# Shaping an antibody against a Pseudomonas HEAT repeat protein

The binder covers two helical stretches of a HEAT repeat domain-containing protein from Pseudomonas, along with the loops leading into them. This surface mixes acidic and basic side chains with small nonpolar patches.

Target sequence: MDANNPALDALIKVLKDKNEDPEVRVGAAVGLGHAGGPKALEALQAVLIHFSSSPAEIRAATAIAIGQLIGRETGDVTAAPRTQE

Starting antibody Fv: VH: EVQLQESGPSLVKPSQTLSLTCSVTGDSIPSSFWSWIRKFPGNKLEYMGYIDYQGVTVYHPSLKSRISITRDTSKNQYYLQLNSVTTEDTATYYCARLSGKYWGQGTSVTVSS VL: DIVLTQSPATLSVTPGDSVSLSCRASQSVDTNLHWYQQKSHESPRLLIKYASQRMSGIPSRFSGSGSGTDFTLSINSVETEDFGMYFCQQLQDSPRTFGGGTKLEIK

Folding the sequences together gives this model.
Amino acid sequence: MDANNPALDALIKVLKDKNEDPEVRVGAAVGLGHAGGPKALEALQAVLIHFSSSPAEIRAATAIAIGQLIGRETGDVTAAPRTQE
Amino acid sequence: EVQLQESGPSLVKPSQTLSLTCSVTGDSIPSSFWSWIRKFPGNKLEYMGYIDYQGVTVYHPSLKSRISITRDTSKNQYYLQLNSVTTEDTATYYCARLSGKYWGQGTSVTVSS
Amino acid sequence: DIVLTQSPATLSVTPGDSVSLSCRASQSVDTNLHWYQQKSHESPRLLIKYASQRMSGIPSRFSGSGSGTDFTLSINSVETEDFGMYFCQQLQDSPRTFGGGTKLEIK
Repeated sequence: MDANNPALDALIKVLKDKNEDPEVRVGAAVGLGHAGGPKALEALQAVLIHFSSSPAEIRAATAIAIGQLIGRETGDVTAAPRTQE
Repeated sequence: EVQLQESGPSLVKPSQTLSLTCSVTGDSIPSSFWSWIRKFPGNKLEYMGYIDYQGVTVYHPSLKSRISITRDTSKNQYYLQLNSVTTEDTATYYCARLSGKYWGQGTSVTVSS
Repeated sequence: DIVLTQSPATLSVTPGDSVSLSCRASQSVDTNLHWYQQKSHESPRLLIKYASQRMSGIPSRFSGSGSGTDFTLSINSVETEDFGMYFCQQLQDSPRTFGGGTKLEIK
């Protein structure tokens, strides 16, 4: 797992950027869920922890992305998200 | 430049289904989130629901039993169906991107015998 | 549903006056609140996103402030083109909801 991945960092930046259209931020969450790894998981979890600062659509996409990431790492792509808003 | 245009009937009878089309140019339907919003007489706005880029829908709870939002990516259009309409569904209907940056011009629909 | 209460319902002013429009949420929406302007026979126009971020092309006389439950749209030196309806919209929770609107009209 690369510790410094510029593409991963770019997705994380977009996910956190309120100046981006919500559709683009959802895309970043999906991309992080597919990329996987501890840095992606940490970024997605941070969105849910601060759910009061993110719109509902971003929180929903983030929860789905976490579930996909965890399911792939456990061999179960249907795993439910472990956190709730 | 993103542009949205509503089309459909201006008059619908009670108990019928209201069907509207939103035609999108300058963006592709699967690349964004697409909403329907309506404005009642008296200037009250209601967010009816949206369809996301994967085709998943989210609806206002009060409409969930009667509303359907669908899309046709080959025509670059998305649609509203509202079943069992009453005069209380008389409104101007707008299509819009979820961000609120781009709206159609609106289409006036009257539900009347 | 999160209820947004806008006040006043109608605000009558002379061009050049400065005004404040209020939007109060029934529960916290953090800064997830947008302001729209709608003139007669036009579509809504997004003025301010996320409580305070003015959209490109919106005159600097418009500004937004607030967080949590209490929000304000301010218009410094109202111009004749500013008359119309103003709506707040919350995007904190689904479904997104709008306030009842404030009509800004000439005195």

All structures and binding effects here are computed, and none is measured. H: and L: mark the binder's heavy and light chains, and unprefixed residues belong to the target. Numbering is sequential along each chain. Each variant is built on the running best and compared with it.

## Loops on both sides of the interface

Q: What does L:Asn32→His do in CDR-L1?

A: Predicted affinity holds about level, so the starting design stays. Asparagine rests against Pro55, and the larger histidine also reaches Ser53 and Ser54. Elsewhere, contacts are traded: L:Asp30 gains a salt bridge to Lys18, for example, but lets go of Ser52.

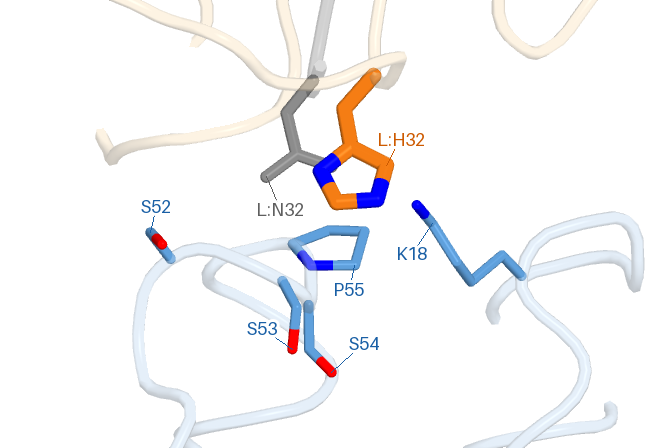
L:Asn32→His beside Lys18 and Ser52 to Pro55, with the old side chain gray, the new one orange and target residues blue. Dashes in these pictures mark polar contacts in a single prediction; the text counts only contacts that most of the models share.

Q: How does H:Val56→Ser in CDR-H2 fare with L:Leu91→Ile in CDR-L3?

A: The pair performs much like the running best in silico and is not kept. Neither residue at H:56 steadily touches the target. Isoleucine, an isomer of leucine, preserves both the Pro55 contact and the backbone hydrogen bond with Ala56.

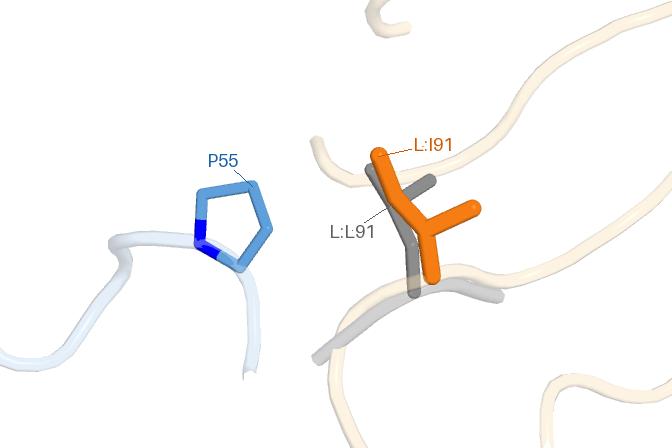
L:Leu91→Ile next to Pro55.

Q: What follows from H:Tyr50→Leu and H:Tyr53→Leu, both in CDR-H2?

A: Predicted affinity falls. The tyrosines lie against Glu57 and Val26, respectively, and the variant has no reliable pose. Leucine may be a poor substitute for a broad ring, at either site or both.

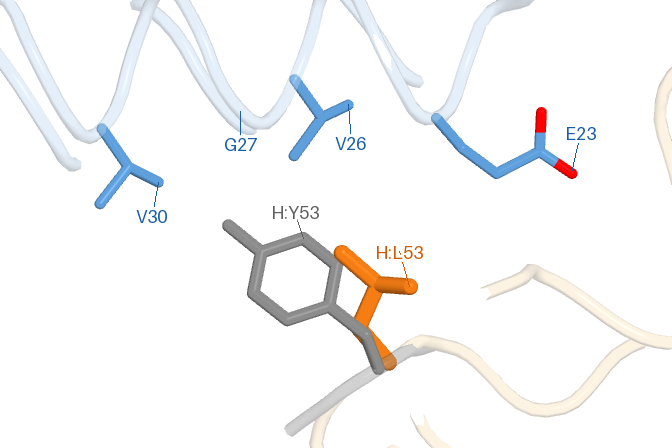
H:Tyr53→Leu near Glu23, Val26, Gly27 and Val30.

Q: What about H:Phe33→Leu in CDR-H1 with H:Leu98→Lys in CDR-H3?

A: This variant underperforms by a wide margin in silico. H:Phe33 covers Glu23 and Val26, while H:Leu98 leans on Glu57. Lysine might seem suited to that acid, but the complex is too uncertain to show a pairing or to apportion the loss.

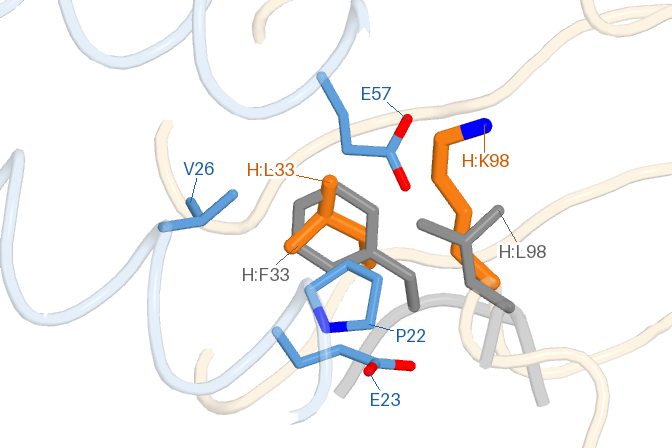
H:Phe33→Leu and H:Leu98→Lys with Pro22, Glu23, Val26 and Glu57.

Q: How does L:Leu91→Tyr compare?

A: Predicted affinity rises, and this becomes the running best. Leucine touches Pro55, whereas tyrosine spans Pro55 and Pro22, though the backbone bond with Ala56 disappears. Nearby, L:Gln92 gains a hydrogen bond to the Ser52 backbone. Aromatic rings stack well against proline, which may explain why tyrosine helps where the isoleucine variant does not.

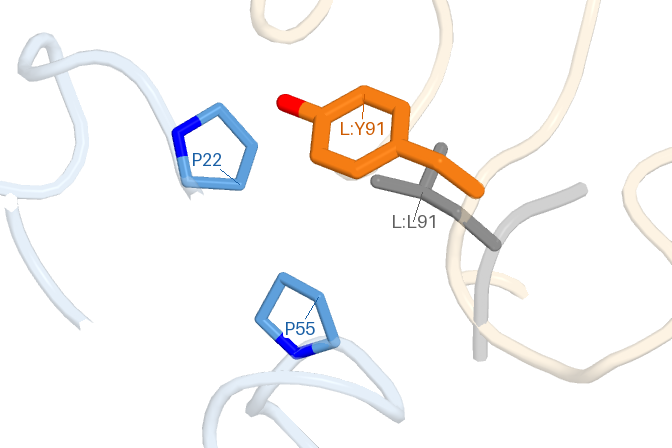
L:Leu91→Tyr with Pro22 and Pro55.

## Around Glu23 and Val26

Q: What happens with H:Phe33→Asp?

A: Predicted affinity falls steeply. The ring over Glu23 and Val26 is gone, and no dependable pose emerges. Aspartate probably loses that nonpolar cover while bringing a negative charge close to an acid.

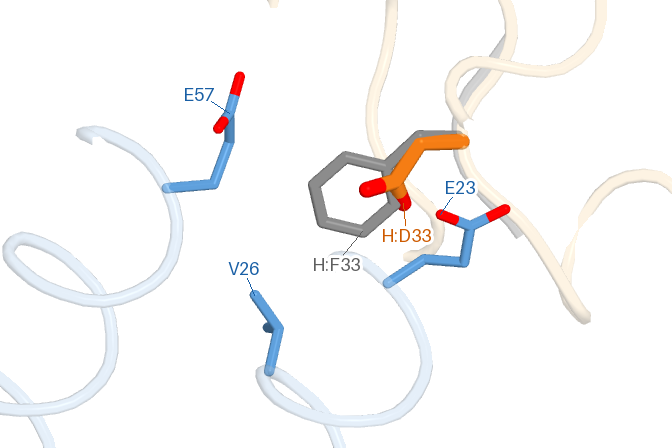
H:Phe33→Asp laid onto the earlier design's pose, with Glu23, Val26 and Glu57.

Q: And H:Phe33→Trp together with H:Ser99→Asp in CDR-H3?

A: The combination underperforms in silico. In the running best, H:Ser99 sits against Asp21, so an aspartate there could be repelled. Tryptophan could also crowd the space by Glu23 and Val26. With the pose uncertain, neither idea can be checked.

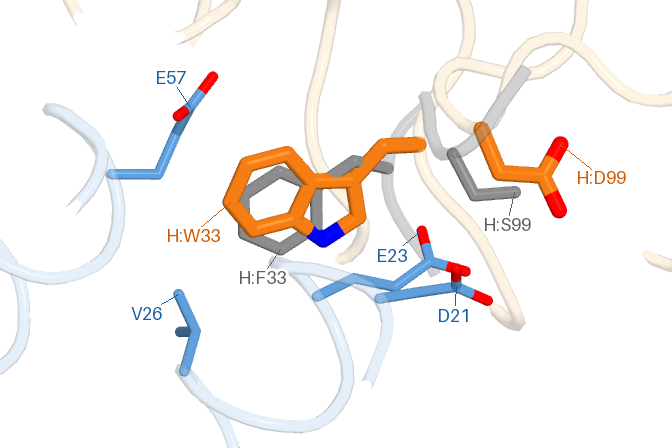
H:Phe33→Trp and H:Ser99→Asp with Asp21, Glu23, Val26 and Glu57.

Q: How does H:Phe33→Asn do alongside L:Tyr50→Phe in CDR-L2?

A: Predicted affinity falls, and the binder cannot be placed with confidence. Small, polar asparagine seems ill suited to covering Val26. However, the ring that meets Lys18 also loses its hydroxyl, so the cause is unresolved.

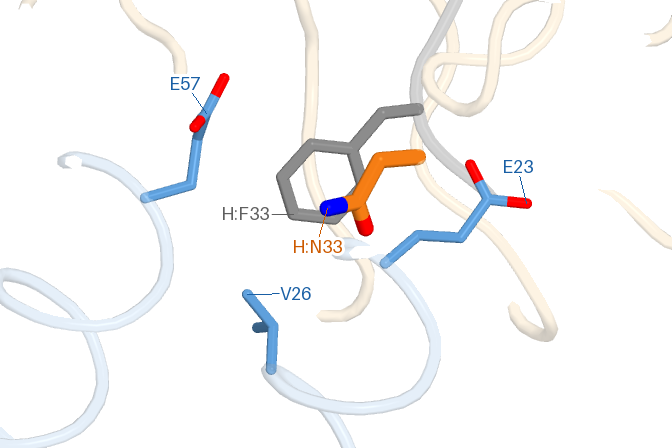
H:Phe33→Asn near Glu23, Val26 and Glu57.

Q: What comes of H:Phe33→Lys with L:Asn32→Gly?

A: In silico, it underperforms badly and yields no trustworthy pose. Lysine complements Glu23 in charge but lacks a flat face for Val26. Glycine removes the side chain that now touches Pro55 and hydrogen-bonds to the Ser53 backbone. Either loss could matter.

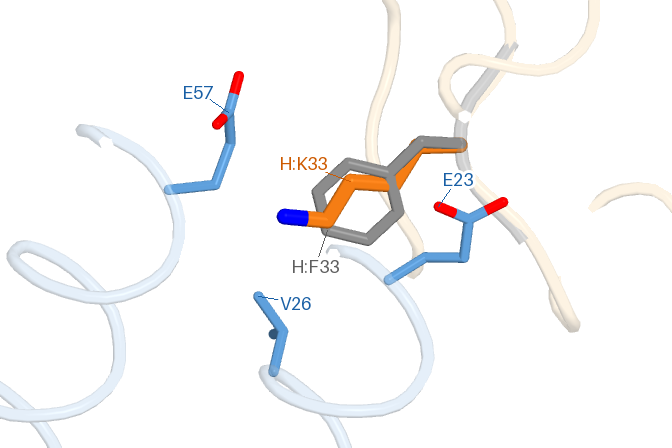
H:Phe33→Lys laid onto the earlier design's pose, near Glu23, Val26 and Glu57.

## From Lys18 across to Glu57

Q: What is the effect of L:Gln53→Thr in CDR-L2 plus L:Ser94→Arg in CDR-L3?

A: The variant outperforms the running best in silico, and both edits carry forward. Threonine hydrogen-bonds to Asn19, which glutamine simply rests against. Arginine settles onto Ala56, which serine only grazes, and brings positive charge near Glu57. Both are plausible contributors, even as H:Arg97 loses its salt bridge to Glu23.

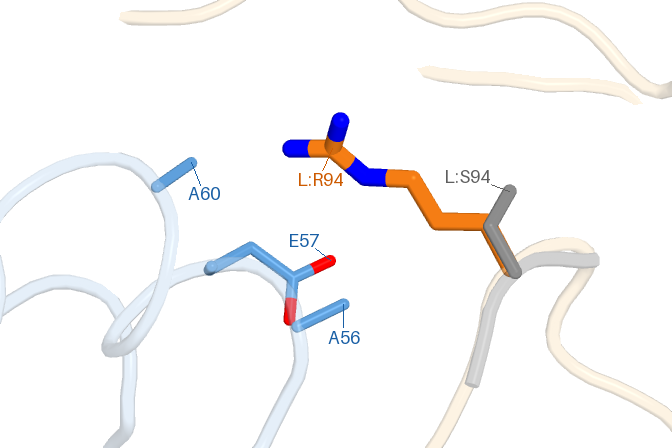
L:Ser94→Arg beside Ala56, Glu57 and Ala60.

Q: Where do L:Tyr50→Arg and L:Tyr91→His lead?

A: Predicted affinity falls. L:Tyr50 lies along Lys18 and Asn19. Arginine hydrogen-bonds to the Lys18 backbone, but loses Asn19 and puts its charge near the lysine's own. Histidine keeps Pro55 but not Pro22. Repulsion or the smaller ring may outweigh new heavy-chain bonds to Asp21 and Glu23.

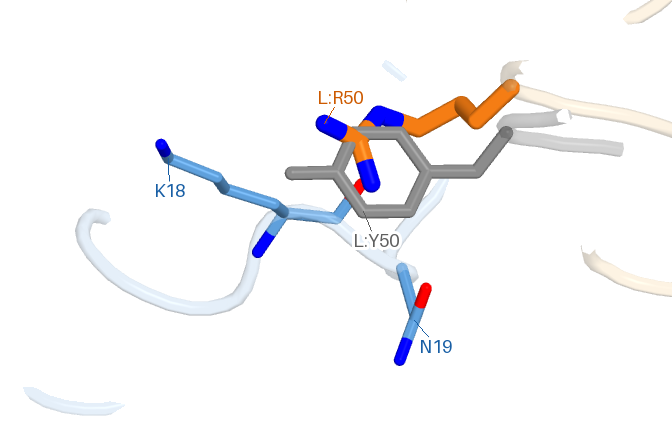
L:Tyr50→Arg with Lys18 and Asn19.

Q: How about the framework edit L:Lys49→Ile with L:Arg96→Tyr in CDR-L3?

A: A large fall in predicted affinity follows, with no convincing pose. L:Lys49 bonds to the Asn19 backbone and pairs with Asp21, while L:Arg96 pairs with Glu57. Neither replacement can form a salt bridge.

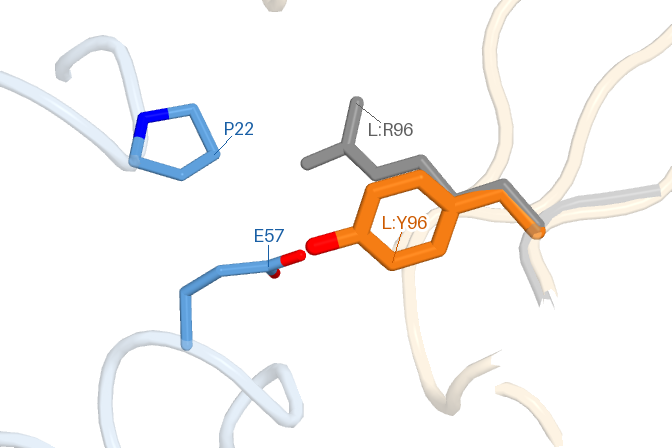
L:Arg96→Tyr laid onto the earlier design's pose, with Pro22 and Glu57.

Q: What do H:Tyr53→Asp and L:Arg94→Gly do together?

A: They underperform heavily in silico. The edits remove a ring from Val26 and a long side chain from Ala56, and the new pose is doubtful. Aspartate near Glu23 may add repulsion, but neither edit is tested alone.

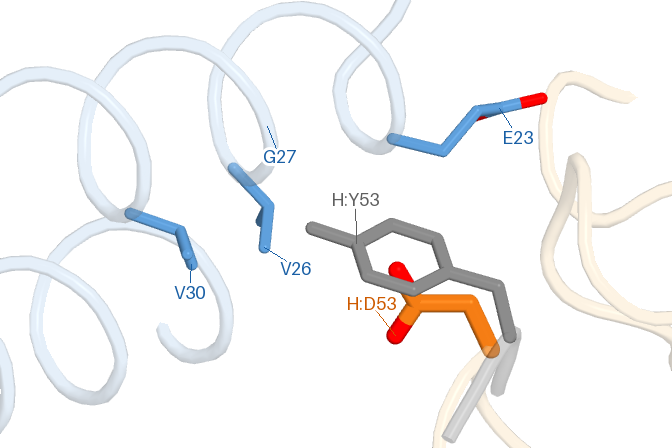
H:Tyr53→Asp near Glu23, Val26, Gly27 and Val30.

Q: What if L:Tyr50→Arg is paired with L:Lys49→Pro?

A: Predicted affinity barely moves, and the running best stands. Proline gives up the lysine's bonds to Asn19 and Asp21. Arginine, like tyrosine, touches Lys18 and Asn19, and adds hydrogen bonds to both, perhaps compensating. L:Lys49 thus looks dispensable here, hinting that L:Arg96 matters more in the L:Lys49→Ile, L:Arg96→Tyr pair.

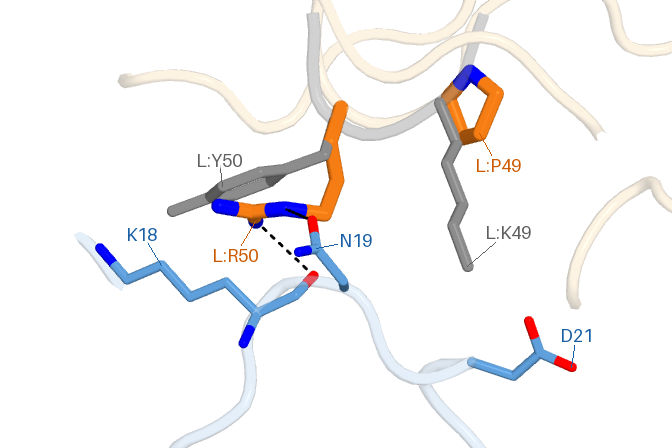
L:Tyr50→Arg and L:Lys49→Pro with Lys18, Asn19 and Asp21.

## Either side of Asp21

Q: What results from H:Phe33→Ser with H:Ser99→Pro?

A: Predicted affinity falls sharply, and the docking is unreliable. Serine is probably too small to cover Glu23 and Val26. H:Ser99 touches Asp21 and bonds to Glu23 through its backbone, which proline, lacking an amide hydrogen, would likely disrupt.

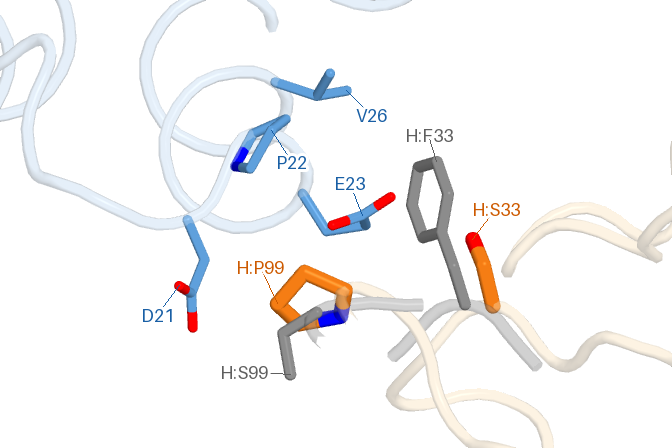
H:Ser99→Pro and H:Phe33→Ser with Asp21, Pro22, Glu23 and Val26.

Q: How does H:Phe33→Leu fare alone?

A: It underperforms in silico. Leucine still meets Glu23 but no longer reaches Val26, and a regained salt bridge from H:Arg97 to Glu23 does not make up the difference. Being nonpolar appears insufficient here without the ring's reach.

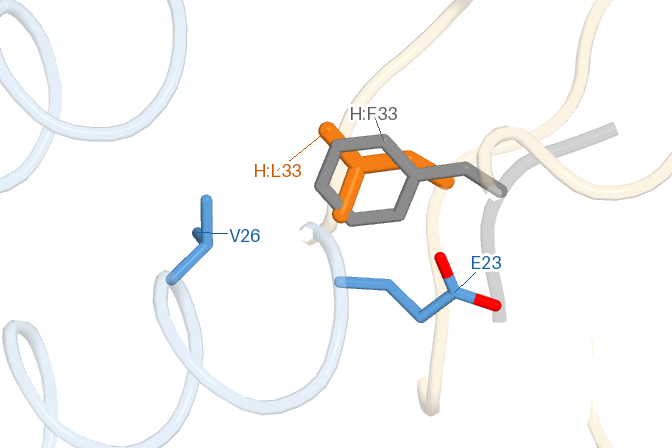
H:Phe33→Leu beside Glu23 and Val26.

Q: What happens with L:Lys49→Gln and L:Tyr50→Gln?

A: Predicted affinity rises, making this the running best. L:Gln49 keeps the hydrogen bond to the Asn19 backbone without the Asp21 salt bridge, and L:Gln50 still lies along Lys18 and Asn19. H:Arg97 now pairs with both Asp21 and Glu23, and H:Ser32 bonds to Glu23. Meanwhile, L:Tyr91 leaves Pro22 and H:Ser99 loses its Glu23 bond. The gain may come from this rearrangement, but the contacts do not settle it.

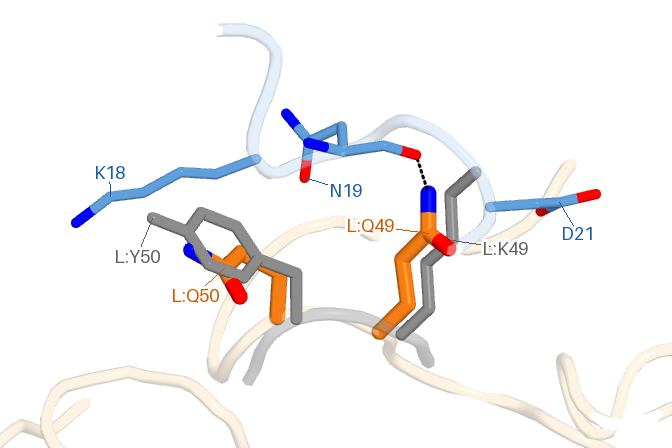
L:Tyr50→Gln and L:Lys49→Gln with Lys18, Asn19 and Asp21.

## The whole interface

The best design overall carries L:Lys49→Gln, L:Tyr50→Gln, L:Gln53→Thr, L:Leu91→Tyr and L:Ser94→Arg, with the heavy chain unchanged. It far outperforms the start in silico, and its interface is predicted with confidence.

Final design: VH: EVQLQESGPSLVKPSQTLSLTCSVTGDSIPSSFWSWIRKFPGNKLEYMGYIDYQGVTVYHPSLKSRISITRDTSKNQYYLQLNSVTTEDTATYYCARLSGKYWGQGTSVTVSS VL: DIVLTQSPATLSVTPGDSVSLSCRASQSVDTNLHWYQQKSHESPRLLIQQASTRMSGIPSRFSGSGSGTDFTLSINSVETEDFGMYFCQQYQDRPRTFGGGTKLEIK

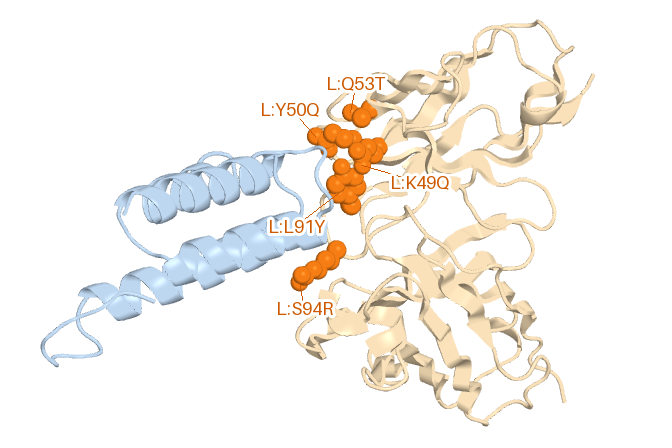
The final complex, with the target pale blue, the binder pale orange and side chains that differ from the start as orange spheres.

What does this target want? The predictions favor phenylalanine at H:33, over Glu23 and Val26, and tyrosine at L:91, against Pro55. They also favor retaining H:Tyr50 and H:Tyr53, although these are only edited in pairs and H:Tyr53 has no steady contact in the final model.

In that model, opposite charges meet. H:Arg97 and H:Lys101 engage Asp21, with the arginine also reaching Glu23, while L:Arg94 and L:Arg96 engage Glu57. L:Asp30 and L:Asp93 pair with Lys18 and Arg59, respectively. Along the Lys18–Asn19 loop, the predictions favor neutral polar side chains: glutamine at L:49 and L:50, and threonine at L:53.

They weigh most clearly against replacing H:Phe33. More tentatively, they discourage acids near Asp21 and Glu23, proline at H:99, and removing the arginines that face Glu57.